# Substitutions in an antibody Fv designed against Arabidopsis SD3-1

The target is a segment of the G-type lectin S-receptor-like serine/threonine-protein kinase SD3-1 from Arabidopsis thaliana. The site spans a short helix, several strands and neighbouring loops. All structures and outcomes here are predicted, and none is measured.

Target sequence: EIQLGSKLVVGENTLWVSNNGDFALGFFNPPGLLNRFSIGIWFNSNSIPYDQRKVVWVAGAGVVVSDNSSYFELTRNGELVLFDSLLGVPVWNSKTNRFSVSSALLRDDGNLVLLKDREEIVWQSFG

Starting Fv: VH: QVQLQESGPGLVKPSQTLSLTCSFSGFSFSTEEYWVGWIRQPSGKGLEWLAHIYYSGTTEYNPSLKSRLTISKDTSKNQVSLKITSVTAADTAVYFCARIRADWFRGYTAMDVWGQGTLVTVSS VL: DIQMTQSTSSLSASVGDRVTITCRASQSISNYLSWYQQKPGKAVKLLIYDASNLETGVPSRFSGSGSGTDYTLTISSLQQEDFATYFCQQYNNYPLTFGQGTKLEIK

Modelled complex:
Amino acid sequence: EIQLGSKLVVGENTLWVSNNGDFALGFFNPPGLLNRFSIGIWFNSNSIPYDQRKVVWVAGAGVVVSDNSSYFELTRNGELVLFDSLLGVPVWNSKTNRFSVSSALLRDDGNLVLLKDREEIVWQSFG
Amino acid sequence: QVQLQESGPGLVKPSQTLSLTCSFSGFSFSTEEYWVGWIRQPSGKGLEWLAHIYYSGTTEYNPSLKSRLTISKDTSKNQVSLKITSVTAADTAVYFCARIRADWFRGYTAMDVWGQGTLVTVSS
Amino acid sequence: DIQMTQSTSSLSASVGDRVTITCRASQSISNYLSWYQQKPGKAVKLLIYDASNLETGVPSRFSGSGSGTDYTLTISSLQQEDFATYFCQQYNNYPLTFGQGTKLEIK
């Protein structure tokens, strides 16, 4: 379960992983782009090279950040925010700051959900 | 311990195809997340990136030369090859291969190990 | 294509000198820049990556700095073995492009 204030940073080898390990959410370098990064969810298989893994969801329909200090955060206000540190602005957010989000979960079906009271889904990636 | 060595024909006639091979040791190109690429340097001129290939097989080419270039790998031989078709005198250069650190999470960083280079002269 | 310009093609210095070599990009490259050393008869050597990170095994007298479009390589106290050609390379955009090089010569 992903707590408010949790952050992924470009260049750090960290992921949000589903409980059974089948799905991962993190930064990836989209094909054909050099040092441009998106947030995506993919099937987490050790036998497939990362650049050939199937990405099943991408934040903001493929918006990118270019700086290795850029980050993806579940803010204390309950928003998912993709922030470009070079530009100094968010490039995408979930627009959930008024949904009383308490946490996030990457489910075993690959769906990223934002939860109220750790139970009620108030936003989802597959919606 | 990581070593790369270029080999090539030395002399090629105009209009022919130039074939180059990079042989390397000290890392596994089947499992380790590197690119191997080709860079050339004409006499008295700067360096020009040509192409590179990832351990997974993904390729990228300099768009100014893409129509004439083919990069390929033979992982069982620890080799990466470059072909340049329809060569002219402008293709006379020292050709280098290099290993590039990159991975899914960090992107590219640098060409961390280079070969010593091999001279190719295109002359009638 | 991003052009990399090293305005000085040749530079003379003595052992012990502080030397600065500059590199300018035609647009911002977000610190995606490396510095290389090239000596005749030897493999090219990576010195600095991501503008300021010293490659493992490179002497601490080498340092890199800069941001945006303007980058520098500094050798704080020049040694005999440092006489070589130095070039920068950007990896912000394809195609990968290099500066034309600065030859550092003994005076």
């Amino acid at each position: 379960e992903i707590q408010l204030g949790s952050k992924l940073v470009v260049g750090e080898n960290t992921l949000w992983v589903s409980n059974n390990g089948d799905f991962a959410l993190g930064f990836f370098n989209p094909p054909g782009l050099l040092n441009r990064f998106s947030i995506g969810i993919w099937f987490n298989s050790n036998s497939i090279p990362y650049d050939q893994r199937k990405v099943v969801w991408v934040a903001g329909a493929g918006v990118v950040v270019s700086d290795n200090s850029s980050y993806f955060e579940l803010t204390r206000n309950g928003e998912l925010v993709l922030f470009d540190s070079l530009l100094g602005v968010p490039v995408w957010n979930s627009k959930t700051n008024r949904f009383s989000v308490s946490s996030a979960l990457l489910r075993d079906d690959g769906n990223l959900v934002l939860l109220k009271d750790r139970e009620e889904i108030v936003w989802q990636s597959f919606g | 311990q990581v070593q790369l060595q270029e080999s090539g024909p030395g002399l090629v006639k105009p209009s022919q195809t130039l074939s180059l091979t990079c042989s390397f040791s000290g890392f596994s190109f089947s499992t380790e997340e590197y690119w191997v690429g080709w860079i050339r340097q004409p006499s008295g001129k700067g360096l020009e990136w040509l192409a590179h290939i990832y351990y997974s097989g993904t390729t990228e080419y300099n768009p100014s030369l893409k129509s004439r270039l083919t990069i390929s790998k033979d992982t069982s031989k620890n080799q990466v090859s470059l072909k340049i078709t329809s060569v002219t005198a402008a293709d006379t250069a020292v050709y280098f291969c290099a290993r590039i650190r990159a991975d899914w999470f960090r992107g590219y960083t640098a060409m961390d190990v280079w070969g010593q280079g091999t001279l190719v002269t295109v002359s009638s | 294509d991003i052009q990399m310009t090293q305005s000085t093609s040749s530079l003379s210095a003595s052992v012990g000198d502080r030397v600065t070599i500059t590199c300018r990009a035609s647009q911002s490259i977000s610190n995606y820049l490396s510095w290389y050393q090239q000596k005749p008869g030897k493999a090219v050597k990576l010195l600095i990556y991501d503008a300021s990170n010293l490659e493992t095994g490179v002497p601490s007298r080498f340092s890199g700095s800069g941001s945006g479009t303007d980058y520098t390589l500094t050798i704080s106290s020049l040694q005999q073995e440092d006489f070589a050609t130095y070039f920068c390379q950007q990896y912000n955009n394809y195609p990968l492009t290099f500066g034309q090089g600065t030859k550092l010569e003994i005076k």

Binder residues carry the prefix H: (heavy chain) or L: (light chain), and target residues have none. Numbering is sequential along each chain. Each design is compared with the parent sequence, the best up to that point.

## Design 1: H:E33F

H:E33, in CDR-H1, only grazes Y50. The predicted effect of H:E33F is neutral for binding, and the parent sequence stays.

The phenylalanine finds no lasting target contact, which may be why the ring adds nothing. H:W104 trades packing against F28 and W42 for N29.

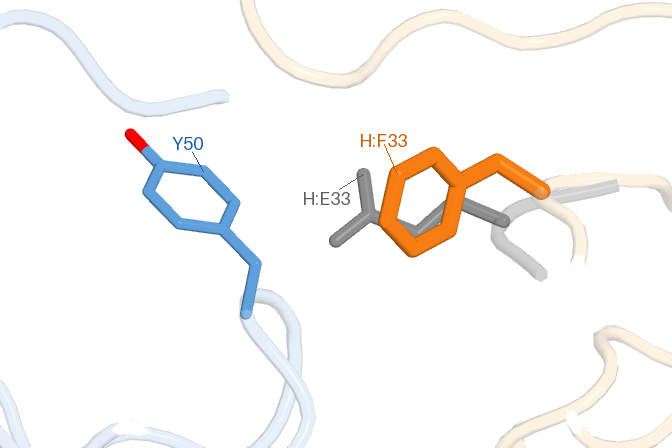
H:E33F beside Y50, with the old side chain gray, the new one orange and the target blue. The close-ups each come from a single predicted structure, whose polar contacts are dashed; the text follows the consensus of the predictions, so the two can differ.

## Design 2: H:W35Y

H:W35, also in CDR-H1, has no persistent contact with the target. Taken on its own, H:W35Y appears to favor binding slightly in the model, and it is carried forward.

The smaller tyrosine does not engage the target either, so the contacts leave this gain unexplained.

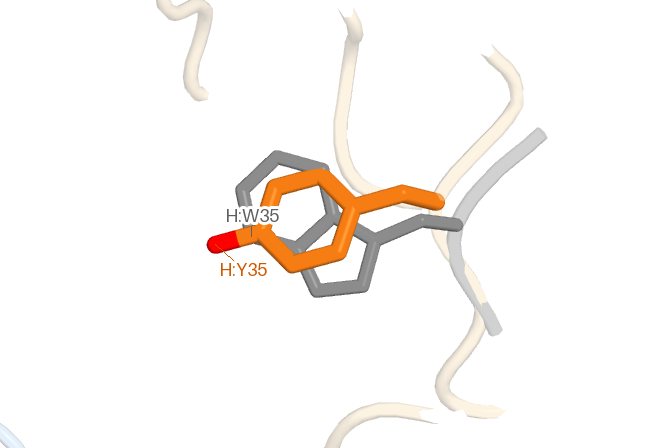
H:W35Y, with no target residue near enough to be drawn.

## Design 3: L:Y91S

L:Y91, in CDR-L3, hydrogen-bonds to N35 through its backbone. Against this target, L:Y91S is predicted to be strongly favorable, and it joins the parent sequence.

The serine merely brushes L34, but the Fv shifts on the target. H:Y35 now hydrogen-bonds to the G32 backbone and L:N92 to N35, while H:W104 reaches R53. H:S56 stops packing against P49 and Q52, and H:T58 loses its bond to D51. Removing the bulky ring probably helps indirectly, by permitting a better fit.

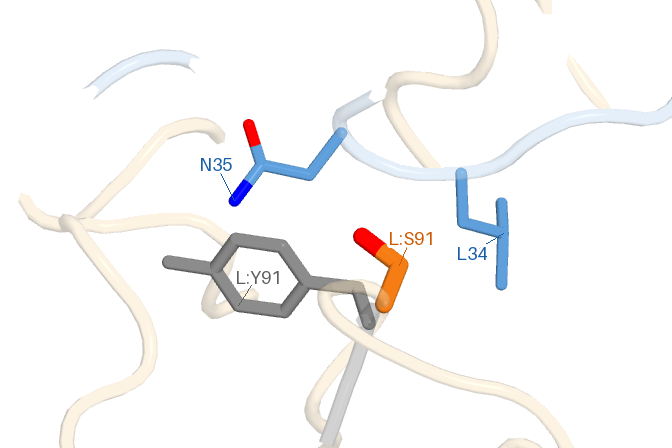
L:Y91S with target residues L34 and N35.

## Design 4: H:A102Y

H:A102, in CDR-H3, makes no stable target contact. With H:A102Y, predicted binding deteriorates, so alanine is retained.

The tyrosine lies against N29 and P31 and hydrogen-bonds to the N29 backbone. However, packing is lost between H:W104 and R53, H:Y108 and L34, and L:N92 and N35. These losses may outweigh the local gain.

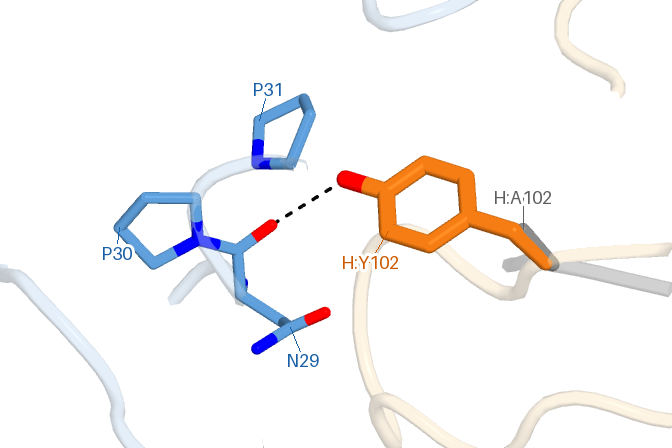
H:A102Y with target residues N29, P30 and P31.

## Design 5: H:A102H

Histidine replaces the same non-contacting alanine. The computed effect is neutral for binding, leaving the parent sequence unchanged.

H:H102 hydrogen-bonds to the backbone and side chain of N29, and H:Y54 and H:Y55 gain bonds to D51. The cost of stripping water from these polar groups, along with lost packing at R53 and N35, may cancel the benefit.

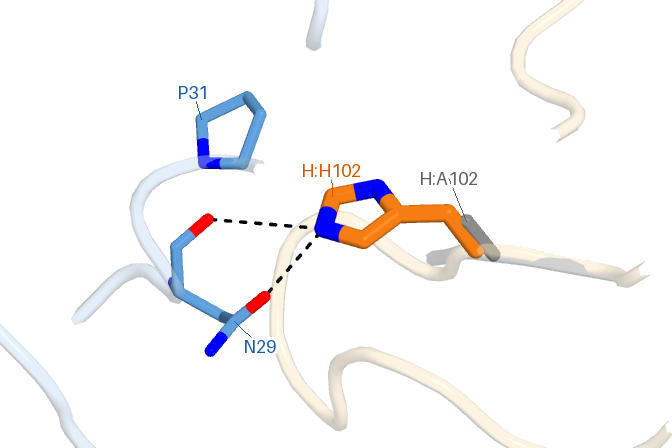
H:A102H with target residues N29 and P31.

## Design 6: H:T58I

H:T58, in CDR-H2, sits at the fringe of P31 and G32. By itself, H:T58I is predicted to disfavor binding and is not kept.

Isoleucine rests against P31, a plausible nonpolar pairing, but H:W104 loses R53 and H:Y108 loses L34. The larger branched side chain may disturb the fit elsewhere.

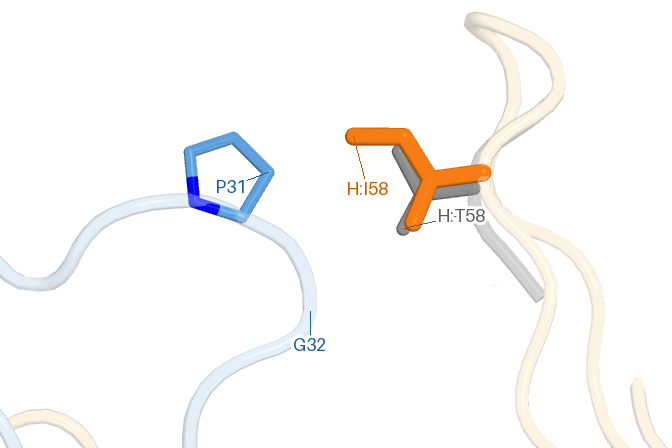
H:T58I with target residues P31 and G32.

## Design 7: H:W104L

H:W104, in CDR-H3, nestles among F28, W42, Y50, R53 and V55, with a main-chain hydrogen bond to the N29 backbone. Against this target, H:W104L is modelled as strongly unfavorable, and tryptophan stays.

Leucine keeps only Y50. The Fv moves, restoring starting contacts at H:S56 and H:T58 while breaking the bonds from H:Y35 to G32 and L:N92 to N35. Leucine is hydrophobic but probably too small to cover this largely aromatic patch as the broad indole ring does.

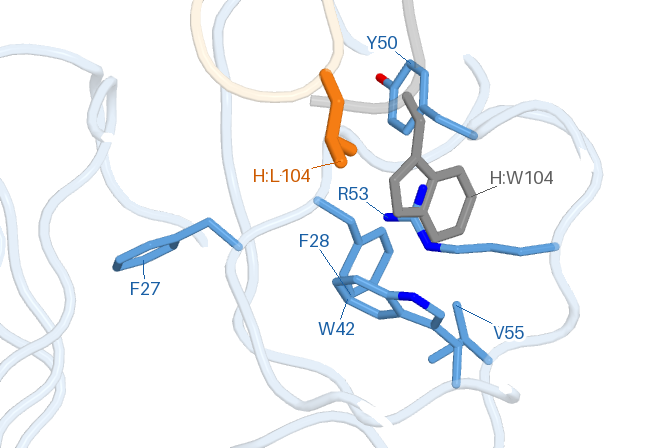
H:W104L with target residues F27, F28, W42, Y50, R53 and V55.

## Design 8: H:T58N

Asparagine replaces the threonine that skims P31 and G32. Predicted binding holds steady, and the substitution is not adopted.

H:N58 has no regular target partner. H:E33 gains a salt bridge to R53, and H:Y54 bonds to the G32 backbone in place of H:Y35 and L:Y94. These exchanges seem to balance.

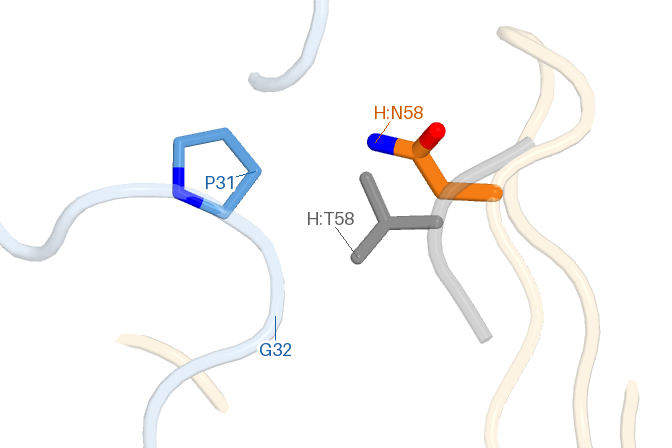
H:T58N with target residues P31 and G32.

## Design 9: H:A102W

H:A102, still without a firm target contact, becomes tryptophan. The predicted effect is favorable for binding, and H:A102W enters the parent sequence.

The tryptophan hydrogen-bonds to N29 and lies across N29, P31 and D51. H:E33 gains packing against P49 and bonds to the Y50 and D51 backbones. Unlike tyrosine here, tryptophan preserves the contact of H:Y108 with L34, which may contribute to the difference.

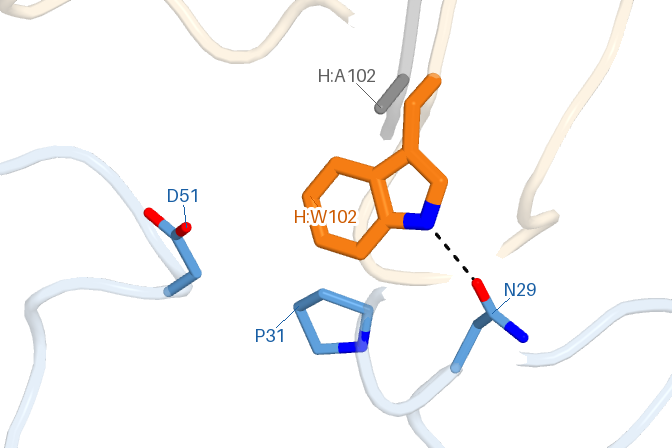
H:A102W with target residues N29, P31 and D51.

## Design 10: H:E33M and L:Y32S

H:E33 now touches P49 and D51 and bonds to the Y50 and D51 backbones, despite lying near the like charge of D51. L:Y32, in CDR-L1, contacts N35 and D67 and hydrogen-bonds to the latter. Taken together, the substitutions are predicted to disfavor binding, and neither is kept.

Methionine retains only packing against D51. Serine hydrogen-bonds to N35 but gives up D67 and the ring's packing. That loss is a plausible cause, although neither substitution is tested alone.

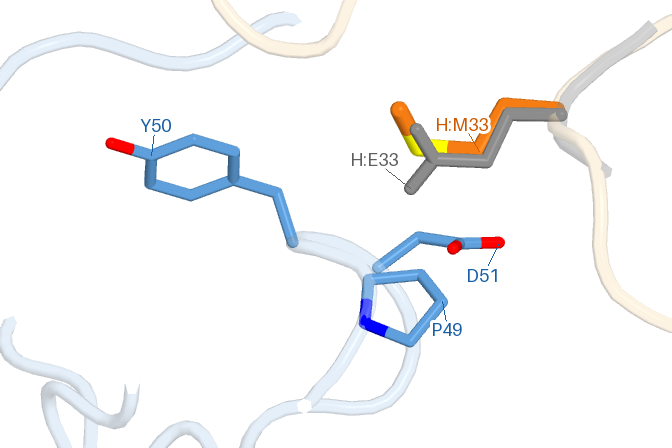
H:E33M with target residues P49, Y50 and D51.

## Design 11: H:W102N

H:W102 spans N29, P31 and D51. Against this target, H:W102N has no clear predicted effect, so tryptophan remains.

Asparagine scarcely reaches N29, and H:E33 rearranges its bonds along the helix. The indole's contacts therefore seem dispensable, and they do not fully explain its advantage over alanine.

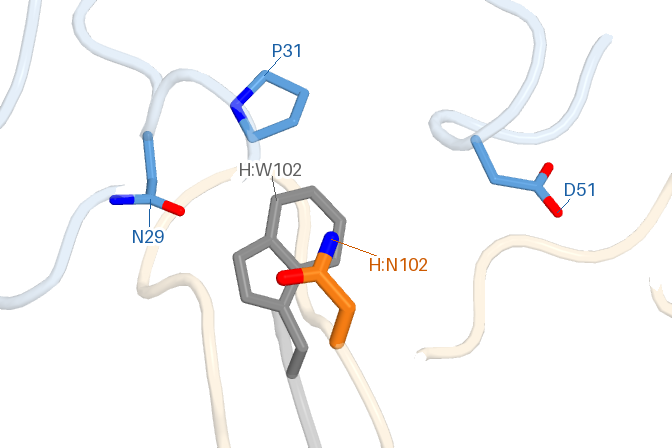
H:W102N with target residues N29, P31 and D51.

## Design 12: H:E60H

H:E60, in CDR-H2, has only marginal contact with G32. With H:E60H, computed binding deteriorates sharply, and glutamate is retained.

Histidine touches G32 just as lightly, but the Fv is repositioned. H:S56 returns to P49 and Q52, while H:E33 loses P49 and its bonds to the helix backbone. The lost negative charge may matter, but local contacts do not explain the shift.

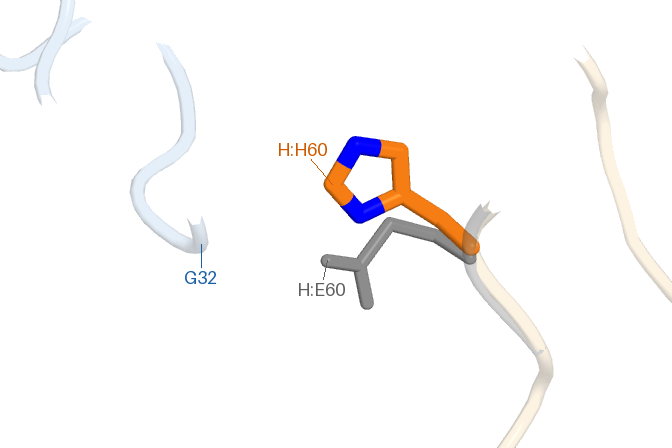
H:E60H near target residue G32, with the old binder laid onto the new pose.

## Design 13: H:E33N and L:S91V

H:E33 engages P49, Y50 and D51, whereas L:S91 just brushes L34. The predicted effect of the pair is neutral for binding, and the parent sequence stands.

Asparagine removes the like-charge pairing and hydrogen-bonds to D51, but H:Y54 and H:Y55 lose their bonds to that residue, perhaps offsetting the relief. Valine, also much smaller than tyrosine, stays at the edge of L34.

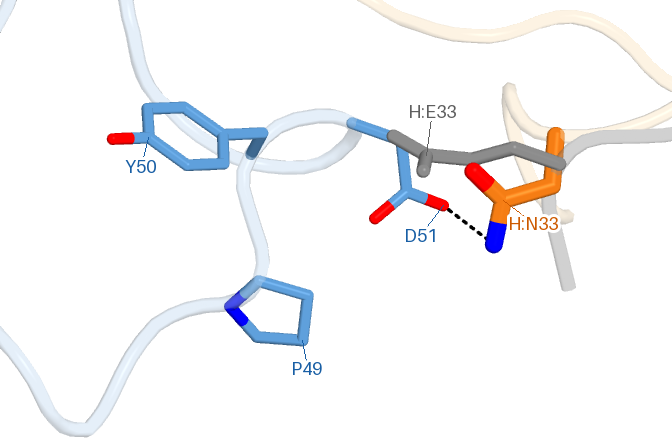
H:E33N with target residues P49, Y50 and D51.

## Design 14: H:E33G and H:E60N

This design replaces the glutamate beside P49, Y50 and D51 and the one grazing G32. Together, the substitutions appear binding-neutral in the model and are not carried forward.

The glycine backbone hydrogen-bonds to D51, and asparagine bonds to the G32 backbone. H:Y54 and H:Y55 lose bonds to the D51 side chain, which may offset these gains. Neither glutamate seems essential in this combination, so charge loss alone is unlikely to explain H:E60H.

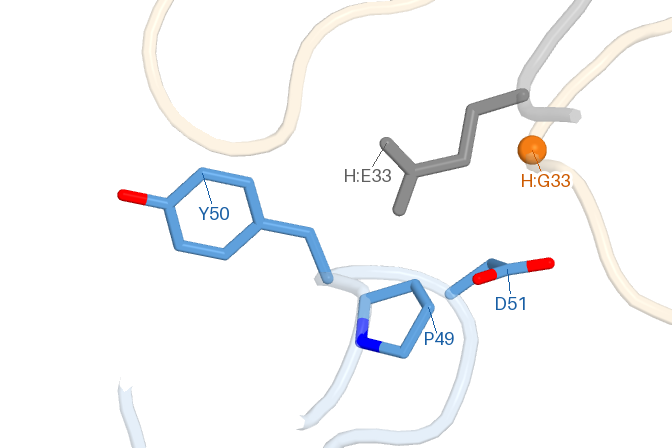
H:E33G with target residues P49, Y50 and D51.

## Final design: H:W35Y, H:A102W and L:Y91S

Design 9 is the best overall. It is predicted to bind far better than the starting Fv, and its interface is modelled with confidence.

Final Fv: VH: QVQLQESGPGLVKPSQTLSLTCSFSGFSFSTEEYYVGWIRQPSGKGLEWLAHIYYSGTTEYNPSLKSRLTISKDTSKNQVSLKITSVTAADTAVYFCARIRWDWFRGYTAMDVWGQGTLVTVSS VL: DIQMTQSTSSLSASVGDRVTITCRASQSISNYLSWYQQKPGKAVKLLIYDASNLETGVPSRFSGSGSGTDYTLTISSLQQEDFATYFCQQSNNYPLTFGQGTKLEIK

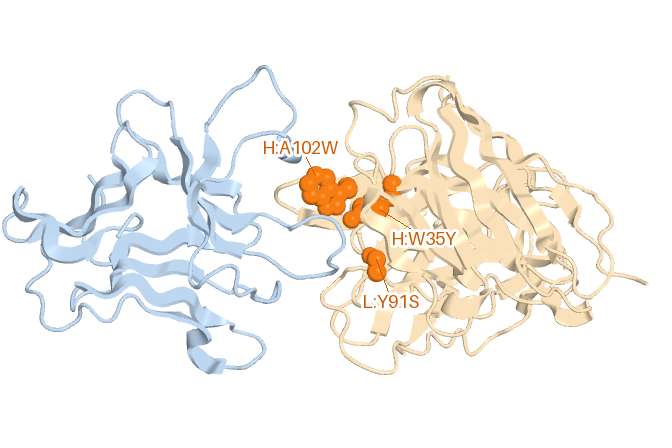
The final complex, with the target pale blue, the binder pale orange and side chains that differ from the start as orange spheres.

## What the predictions favor

The predictions favor a large aromatic side chain at H:104, where tryptophan covers F28, W42, Y50, D51 and V55. H:F105 extends this patch to N13 and L15, H:Y54 and H:Y55 hydrogen-bond to D51, and H:Y108 and L:Y94 meet L34, although these supporting residues are not varied.

A small residue at L:91 gives the largest predicted gain, apparently by letting the Fv settle so that H:Y35 reaches G32 and L:N92 bonds to N35. At H:102, tryptophan is favored and asparagine does about as well. H:33 appears tolerant, and H:58 suits threonine or asparagine.

The predictions argue most strongly against leucine at H:104, histidine at H:60 and tyrosine at L:91. They also disfavor tyrosine at H:102, isoleucine at H:58, and H:E33M combined with L:Y32S. A new local contact is best weighed against what it displaces across the rest of the interface.